# Side-chain substitutions in a nanobody against a Micromonospora flavin reductase

The target is a flavin reductase from Micromonospora, or possibly one domain of it: MSSGPVEHVASRPTWRCRACGTAWPCSPAKLRLLAEYRENLPNLMVYLVTLREEAAEQLAGLGGSEPPTDLHRRFTDWVPARPR

The binder is a nanobody with the starting sequence: QVQLVETGGGLVQTGGSLRLSCKASGRGLRFYAIGWFRQAPGKERDFVAKIVWIVGITTYADSVKGRFTISRDNASNMVYLLMNNLKPEDTAVYYCAAQDLRYHPPGNDDNFAYWGQGTQVTVSS

Folding the sequences together gives this model.
């Protein structure tokens, strides 16, 4: 039985969004995560730091010689200090 | 698979201190949260404290804040629970547990899938 729309989740090892194909987290994923964690942004940060480290390892394996830069901005720096 | 072994339990007087140790082994430990839980006879297992391995962020149950400290040593793969100012109500079997944060996002403490055997802590009056 097919389910509803494809979720905006990361594919491994490329870390592109399965629904829209852009670098994960995409804008819809960011909005979903902020809504899901609005009462607990510290837990969202723990989750995103964990995923950033997984992504850093996997993306370096794809590139061969050096890991991608700026994963802090991509994974964590968009999270506000306070819920909205 | 992650394997956990607790040590350091024992008998201590009210007001005393004790340090529990949890030796963790397995692949990808850096992606885990390691926690301590406790269970007194006839009671449900209660959360005590947890530490997110990769960043060192800690969380404590309200009943132990200011008295207990969780920490980790990356070189030895040890997680410690330093328990100060112990009270009789801290008497319990203490368990070390592990949660893989890649597959069980934080916000649900029931996602701890790996458990040690437990170590008895008894606090006398």
């Amino acid at each position: 039985m097919s389910s509803g729309p494809v979720e905006h989740v990361a594919s491994r090892p490329t870390w592109r969004c399965r629904a829209c194909g852009t670098a994960w987290p995409c804008s819809p994923a960011k909005l979903r995560l902020l809504a899901e964690y609005r009462e607990n942004l510290p837990n969202l940060m723990v989750y995103l730091v964990t995923l950033r480290e997984e992504a850093a390892e996997q993306l370096a394996g794809l590139g061969g010689s050096e890991p991608p830069t700026d994963l802090h901005r991509r994974f964590t720096d968009w999270v506000p200090a306070r819920p909205r | 698979q992650v394997q956990l072994v607790e040590t350091g339990g024992g008998l201590v007087q009210t007001g005393g201190s004790l340090r529990l140790s949890c030796k963790a082994s397995g692949r990808g430990l850096r992606f885990y949260a390691i926690g301590w839980f406790r269970q007194a006879p006839g009671k449900e297992r209660d959360f005590v404290a947890k530490i997110v391995w990769i960043v060192g962020i800690t969380t404590y149950a309200d009943s132990v804040k200011g008295r207990f400290t969780i920490s980790r040593d990356n070189a030895s793969n040890m997680v410690y629970l330093l328990m100060n100012n112990l009270k009789p109500e801290d008497t319990a079997v203490y368990y070390c547990a592990a949660q893989d944060l890649r597959y069980h996002p934080p916000g649900n403490d029931d996602n701890f899938a790996y458990w040690g055997q437990g170590t008895q802590v008894t606090v006398s009056s």

Residues are numbered sequentially along each chain, not by an antibody convention. All structures and effects on binding described here come from computational prediction, not from experiment.

The site is mostly helical. Target residues Val46, Tyr47, Val49, Thr50 and Leu51 offer a largely nonpolar surface, flanked by Tyr37 and Asn43 on one side and the acidic Glu53, Glu54 and Glu57 on the other. A target loop contributes Arg12.

In the starting binder, CDR1 lies against the acidic end, where its Arg30 forms a salt bridge with target Glu57. CDR2 meets target Val46, Val49 and Glu53, and CDR3 reaches from Asn43 to Glu54. Each mutant is compared with the parent sequence, meaning the best design up to that point.

## Arg102→Lys

Arg102→Lys is predicted to make the nanobody bind far worse. In CDR3, Arg102 rests against target Glu54, whereas the lysine mutant cannot be placed reliably on the target. Both side chains are positive, so charge alone appears insufficient. The parent sequence is kept.

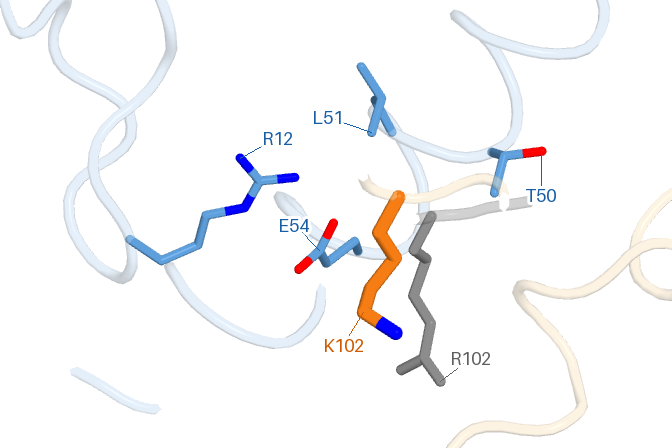
Arg102→Lys, with the old side chain in gray, the new one in orange, and target Arg12, Thr50, Leu51 and Glu54 in blue. Each close-up shows one of several predicted models, with close polar atoms joined by dashes; the discussion ignores those that don't recur across predictions.

## Val52→Leu

The Val52→Leu mutation compromises predicted affinity. Val52 of CDR2 touches target Val46, and with leucine the model finds no dependable arrangement of the complex. Leucine is also hydrophobic but reaches farther, so it may crowd this contact. Valine stays.

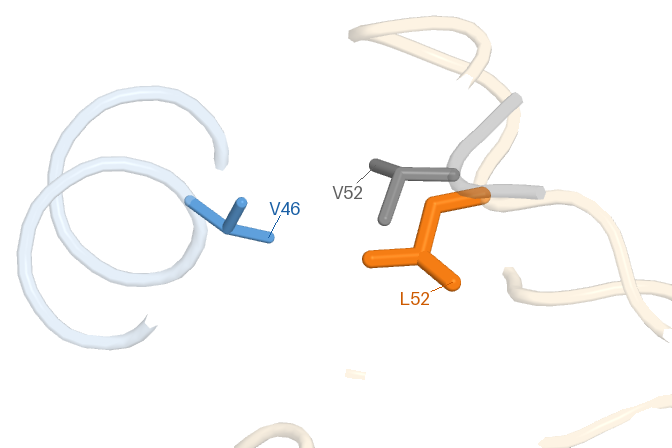
Val52→Leu beside target Val46.

## Phe31→Asn

As a result of Phe31→Asn, computed affinity decreases sharply. The CDR1 phenylalanine lies across target Thr50, Glu53 and Glu54, while the mutant's placement is uncertain. Even charged residues have nonpolar carbons, which a broad ring probably covers better than a small amide can. Phe31 is retained.

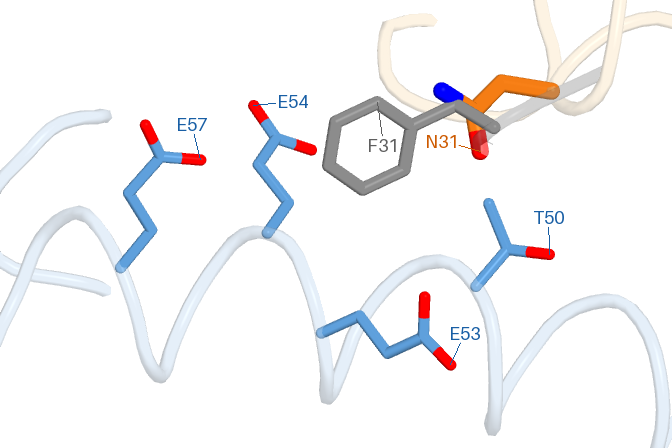
Phe31→Asn with target Thr50, Glu53, Glu54 and Glu57.

## Arg102→His

Arg102→His is expected to make binding much weaker. No trustworthy complex emerges to show what replaces the arginine's contact with target Glu54. Histidine is shorter and mostly uncharged at neutral pH, so it plausibly lacks both the reach and the attraction. Arginine remains.

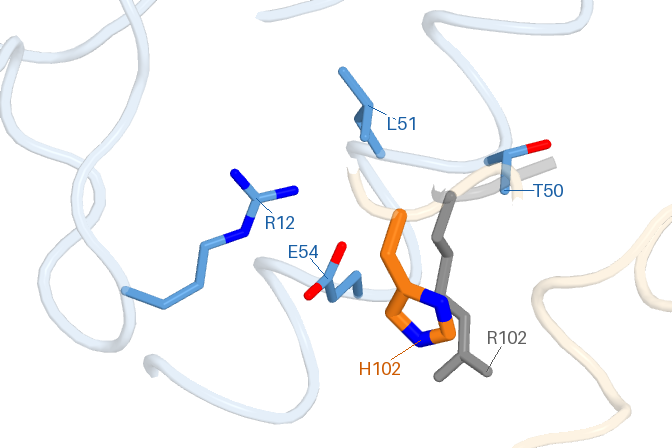
Arg102→His with target Arg12, Thr50, Leu51 and Glu54.

## Pro106→Asn

The Pro106→Asn mutation leaves predicted affinity about the same. Pro106 of CDR3 contacts target Asn43, Val46 and Tyr47, whereas asparagine lies against Tyr37. Binder Leu101 now reaches Val46 and binder His104 reaches Tyr47, which may compensate. With no clear gain, the mutation is not adopted.

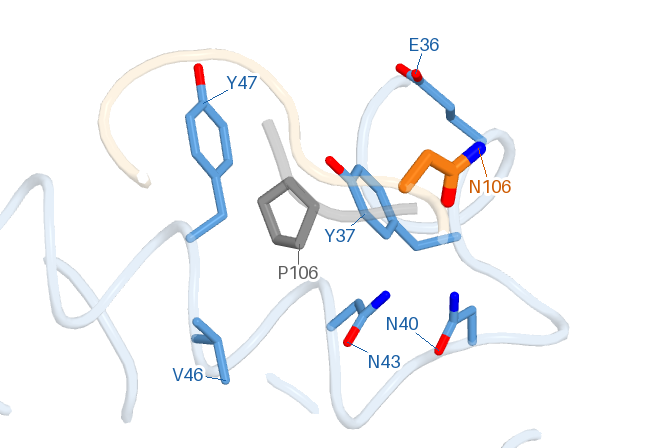
Pro106→Asn among target residues including Tyr37, Asn43, Val46 and Tyr47.

## Phe31→Glu

With Phe31→Glu, modelled affinity falls steeply. The ring that covers target Thr50, Glu53 and Glu54 is gone, and the mutant has no well-defined binding position. Lost packing is again a likely cause, perhaps compounded by repulsion from the target's glutamates. The parent sequence stands.

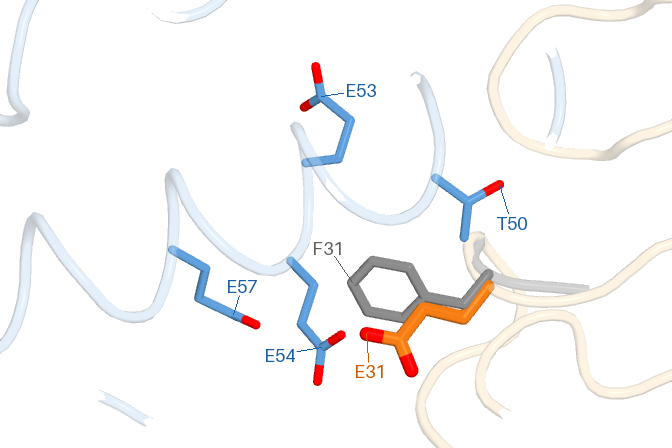
Phe31→Glu, with the mutant superimposed on the earlier design's pose, near target Thr50, Glu53, Glu54 and Glu57.

## Ile57→Asp

Ile57→Asp makes little difference to predicted binding. Ile57 of CDR2 sits against target Val46, which aspartate only grazes. Tolerance of so large a chemical change suggests that this contact contributes little. The mutation is not carried forward.

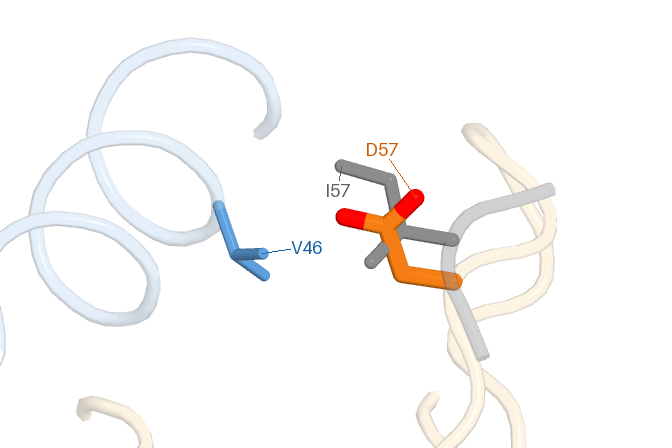
Ile57→Asp beside target Val46.

## Pro106→Ser

The Pro106→Ser mutation spares computed affinity. Serine keeps no stable hold on the target, giving up the proline's contacts with Asn43, Val46 and Tyr47, and binder Pro105 also leaves Tyr47. In exchange, binder His104 settles against target Tyr37 and Tyr47 and hydrogen-bonds to Tyr37. The loop seems to have several comparable arrangements, and the parent sequence is unchanged.

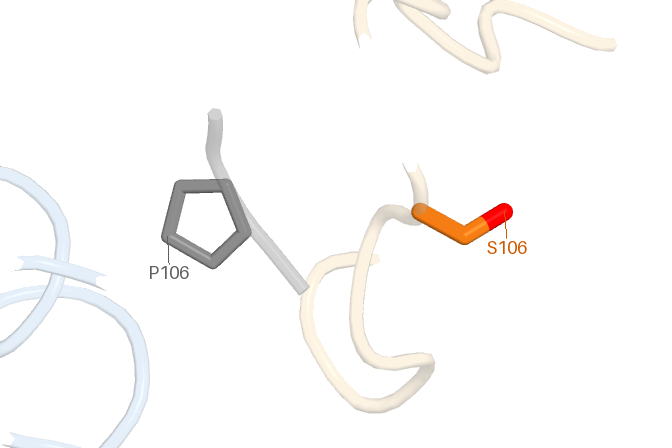
Pro106→Ser, with the old binder superimposed on the new pose and no target residue near enough to draw.

## Pro105→Tyr

As a result of Pro105→Tyr, predicted affinity increases. Proline at this CDR3 position contacts target Tyr47, whereas tyrosine makes a backbone hydrogen bond with target Tyr37. Binder His104 gains a hydrogen bond to Tyr37 and contact with Tyr47, and binder Leu101 reaches target Val46. Meanwhile, binder Pro106 gives up its packing against target Asn43, Val46 and Tyr47.

Replacing proline frees the backbone and restores an amide hydrogen, so the benefit may owe as much to loop geometry as to the new ring. This mutant becomes the parent sequence.

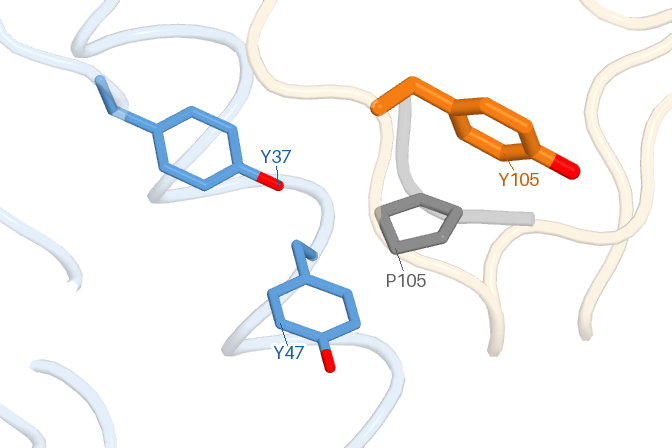
Pro105→Tyr with target Tyr37 and Tyr47.

## Asn108→Tyr

Asn108→Tyr makes the nanobody bind worse in the model. Asn108 of CDR3 only brushes target Asn40, and tyrosine finds no lasting contact. These contacts do not explain the loss. Asparagine is kept.

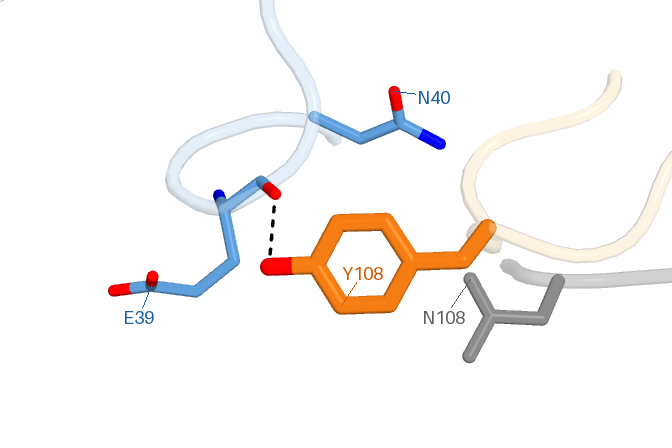
Asn108→Tyr near target Glu39 and Asn40.

## Leu101→Ile

The Leu101→Ile mutation boosts predicted affinity. Leucine in CDR3 contacts target Val46 and Thr50, and isoleucine adds Tyr47. Binder Arg102 now also meets target Leu51, and binder Tyr105 settles against Asn43 and Val46. Binder His104 loses its hydrogen bond to target Tyr37 and its packing with Tyr47, and binder Pro106 leaves target Glu36.

The two side chains are isomers, so the gain probably reflects shape: branching nearer the backbone may fit this helical surface more closely. Ile101 joins Tyr105 in the parent sequence.

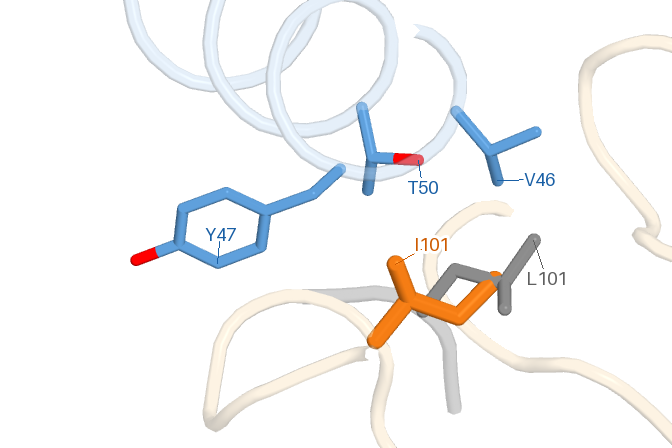
Leu101→Ile against target Val46, Tyr47 and Thr50.

## Pro106→Gln

After Pro106→Gln, computed affinity holds. Proline by now only skims target Tyr37, Asn40 and Asn43. Glutamine hydrogen-bonds to target Glu36, rests on Tyr37 and makes a backbone hydrogen bond with Asn43. Such bonds replace bonds to water, which may be why they bring no clear gain. Proline stays.

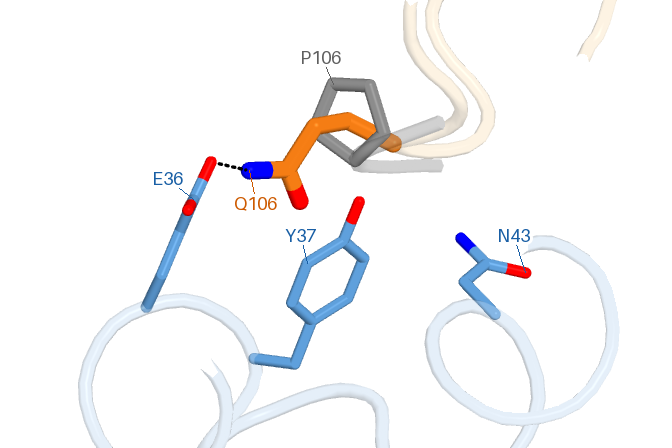
Pro106→Gln with target Glu36, Tyr37 and Asn43.

## Arg102→Lys alongside Ile101 and Tyr105

Arg102→Lys again makes predicted binding far worse. Arginine now lies against both target Leu51 and Glu54, and the lysine mutant once more lacks a reliable placement. The result in both backgrounds suggests a need for arginine's length or its flat guanidinium group. Arg102 is retained.

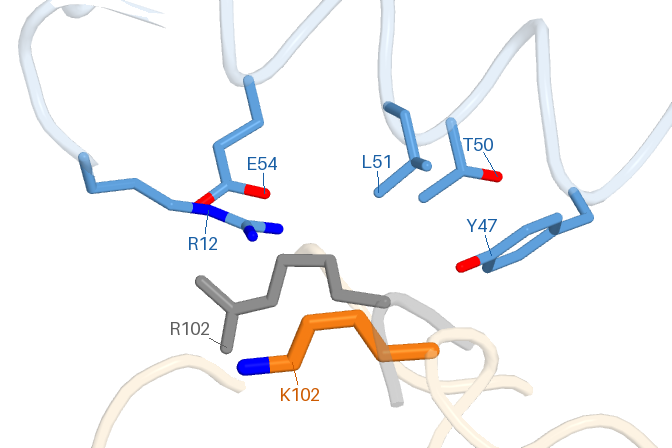
Arg102→Lys with target Arg12, Tyr47, Thr50, Leu51 and Glu54.

## Ile54→Tyr

The Ile54→Tyr mutation severely compromises modelled affinity. Either residue at this CDR2 position contacts target Glu53, but CDR3 changes. Binder Tyr105 loses its backbone hydrogen bond with target Tyr37 and its packing against Asn43 and Val46, while binder Pro106 moves onto Glu36 and Tyr37. The larger ring may shift how the whole nanobody sits. Isoleucine remains.

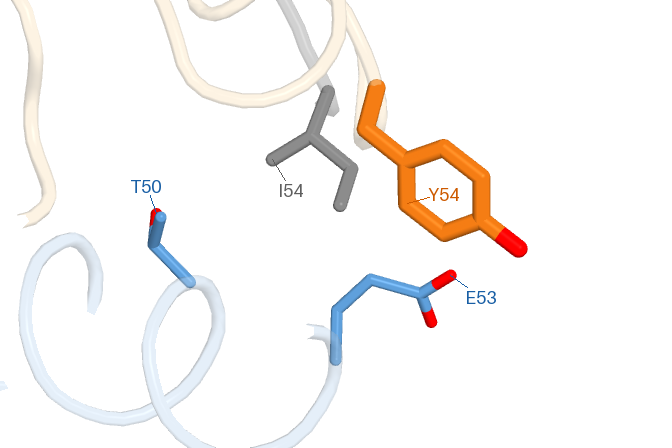
Ile54→Tyr near target Thr50 and Glu53.

## Phe31→Leu

As a result of Phe31→Leu, predicted affinity decreases greatly. Leucine keeps contact with target Thr50 but not Glu53 or Glu54. Binder Ile101 leaves target Tyr47, and binder Tyr105 loses its bond with Tyr37 and contact with Asn43. New contacts from binder His104 to Tyr37, and from Pro106 to Glu36 and Tyr37, evidently do not compensate. Hydrophobicity alone seems unable to replace the broad ring, so Phe31 stays.

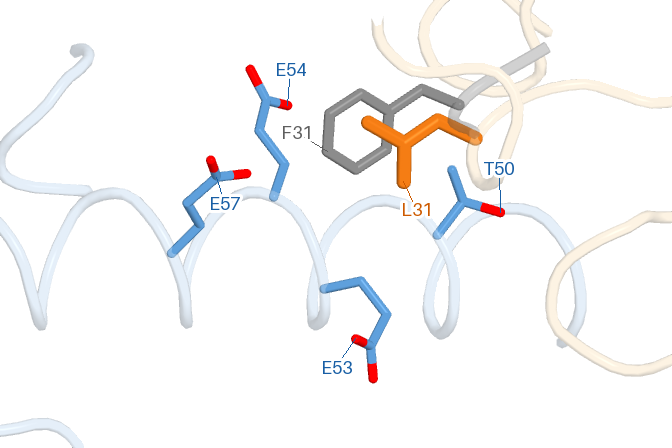
Phe31→Leu with target Thr50, Glu53, Glu54 and Glu57.

## Ile101→Val

Ile101→Val is predicted to make the nanobody bind far worse. Valine retains target Val46 and Thr50 but misses Tyr47, and binder Tyr105 lifts from Asn43 and Val46. Elsewhere, binder Lys50 hydrogen-bonds to target Asn43, and binder Val55 and Ile57 meet Val49 and Val46, respectively. Valine shares isoleucine's branching, so the missing carbon probably matters. The mutation is discarded.

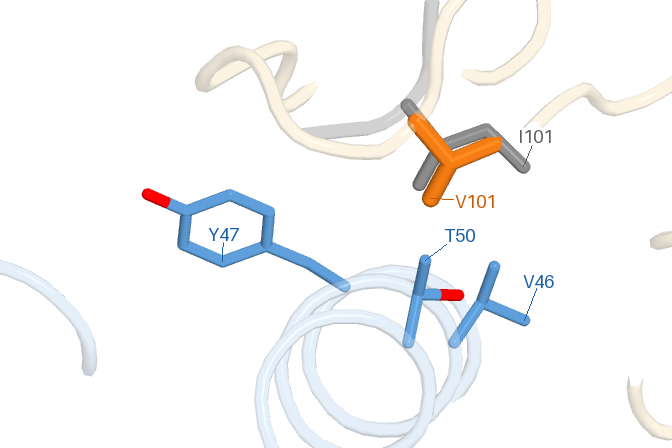
Ile101→Val against target Val46, Tyr47 and Thr50.

## Ile101→Ser

The Ile101→Ser mutation greatly compromises computed affinity. Serine touches only target Thr50, abandoning Val46 and Tyr47, and binder Tyr105 again loses Asn43 and Val46. Binder Lys50 gains a hydrogen bond to Asn43, while binder Val55 and Ile57 meet target Val49. A small polar group seems poorly suited to this nonpolar patch, and Ile101 is kept.

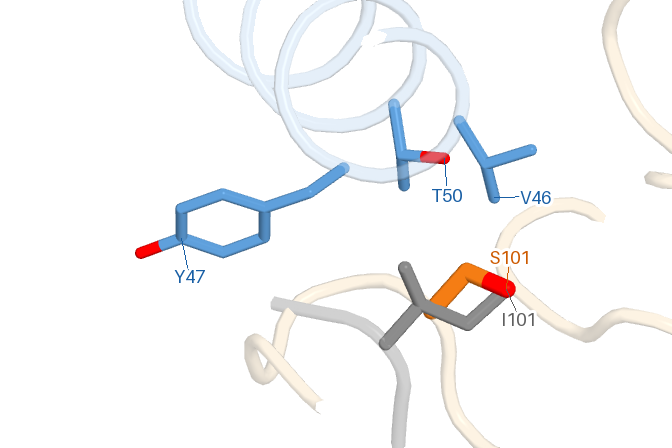
Ile101→Ser against target Val46, Tyr47 and Thr50.

## His104→Gly

As a result of His104→Gly, predicted affinity increases. In the parent sequence, this CDR3 histidine makes only glancing contact with target Glu36, Tyr37 and Tyr47, and glycine likewise just brushes the tyrosines. However, binder Tyr105 gains a backbone hydrogen bond with target Asn43. Glycine's small size and flexibility may let the neighboring backbone approach more closely. This mutant becomes the parent sequence.

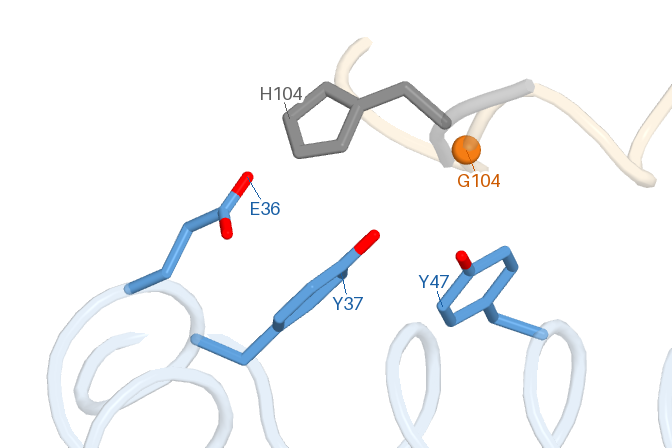
His104→Gly near target Glu36, Tyr37 and Tyr47.

## Gly107→Leu

Gly107→Leu is expected to make binding far weaker. Gly107 of CDR3 has no persistent target contact, whereas leucine lies against target Asn43, Val46 and Tyr47 and forms a backbone hydrogen bond with Asn43. Binder Tyr105, however, loses its own bond with Asn43 and its packing against Asn43 and Val46. Leucine appears to displace a more favorable partner, and may also restrict the loop. Glycine is retained.

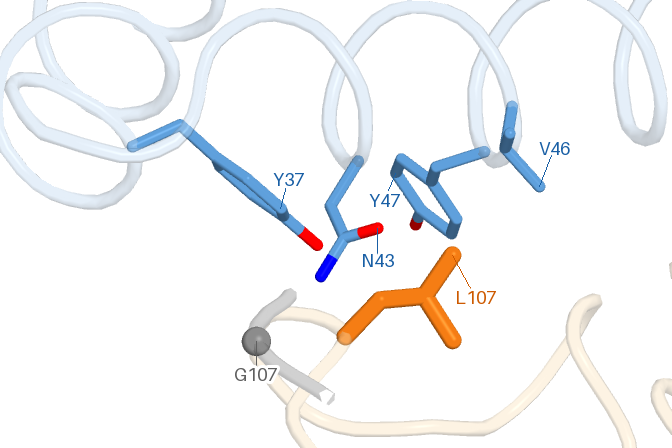
Gly107→Leu, with the old binder superimposed on the new pose, near target Tyr37, Asn43, Val46 and Tyr47.

## Leu101→Ile, His104→Gly and Pro105→Tyr together

The best design carries these three CDR3 mutations: QVQLVETGGGLVQTGGSLRLSCKASGRGLRFYAIGWFRQAPGKERDFVAKIVWIVGITTYADSVKGRFTISRDNASNMVYLLMNNLKPEDTAVYYCAAQDIRYGYPGNDDNFAYWGQGTQVTVSS

It is predicted to bind far better than the starting nanobody, and its interface is modelled with confidence.

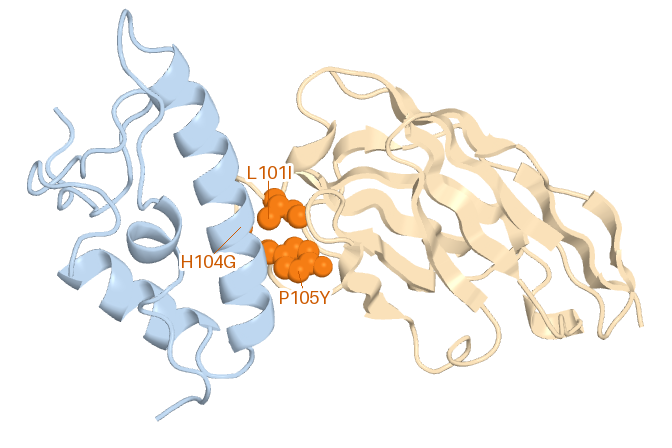
The final complex, with the target in pale blue, the binder in pale orange and the side chains that differ from the start as orange spheres.

## What the target asks of a binder

At the acidic end of the site, the predictions favor binder Phe31 across target Thr50, Glu53 and Glu54, and binder Arg102 against Leu51 and Glu54. In CDR2 they prefer compact aliphatic residues, Val52 on target Val46 and Ile54 on target Glu53, to the larger replacements tried. The salt bridge from binder Arg30 to target Glu57 persists, although no mutant tests it.

Over the nonpolar patch, they favor binder Ile101, which spans target Val46, Tyr47 and Thr50. They also favor a flexible Gly104 next to Tyr105, which makes backbone hydrogen bonds with target Tyr37 and Asn43 and covers Asn43, Val46 and Tyr47. Binder positions 57 and 106 tolerate the polar replacements tried, though these tests precede Gly104 and the final backbone bond between Pro106 and target Asn43.

The predictions argue against replacing binder Phe31 or Arg102, even conservatively, against shortening Ile101, and against adding bulk at positions 52, 54, 107 or 108. They also disfavor new contacts that come at the expense of those made by Ile101 and Tyr105.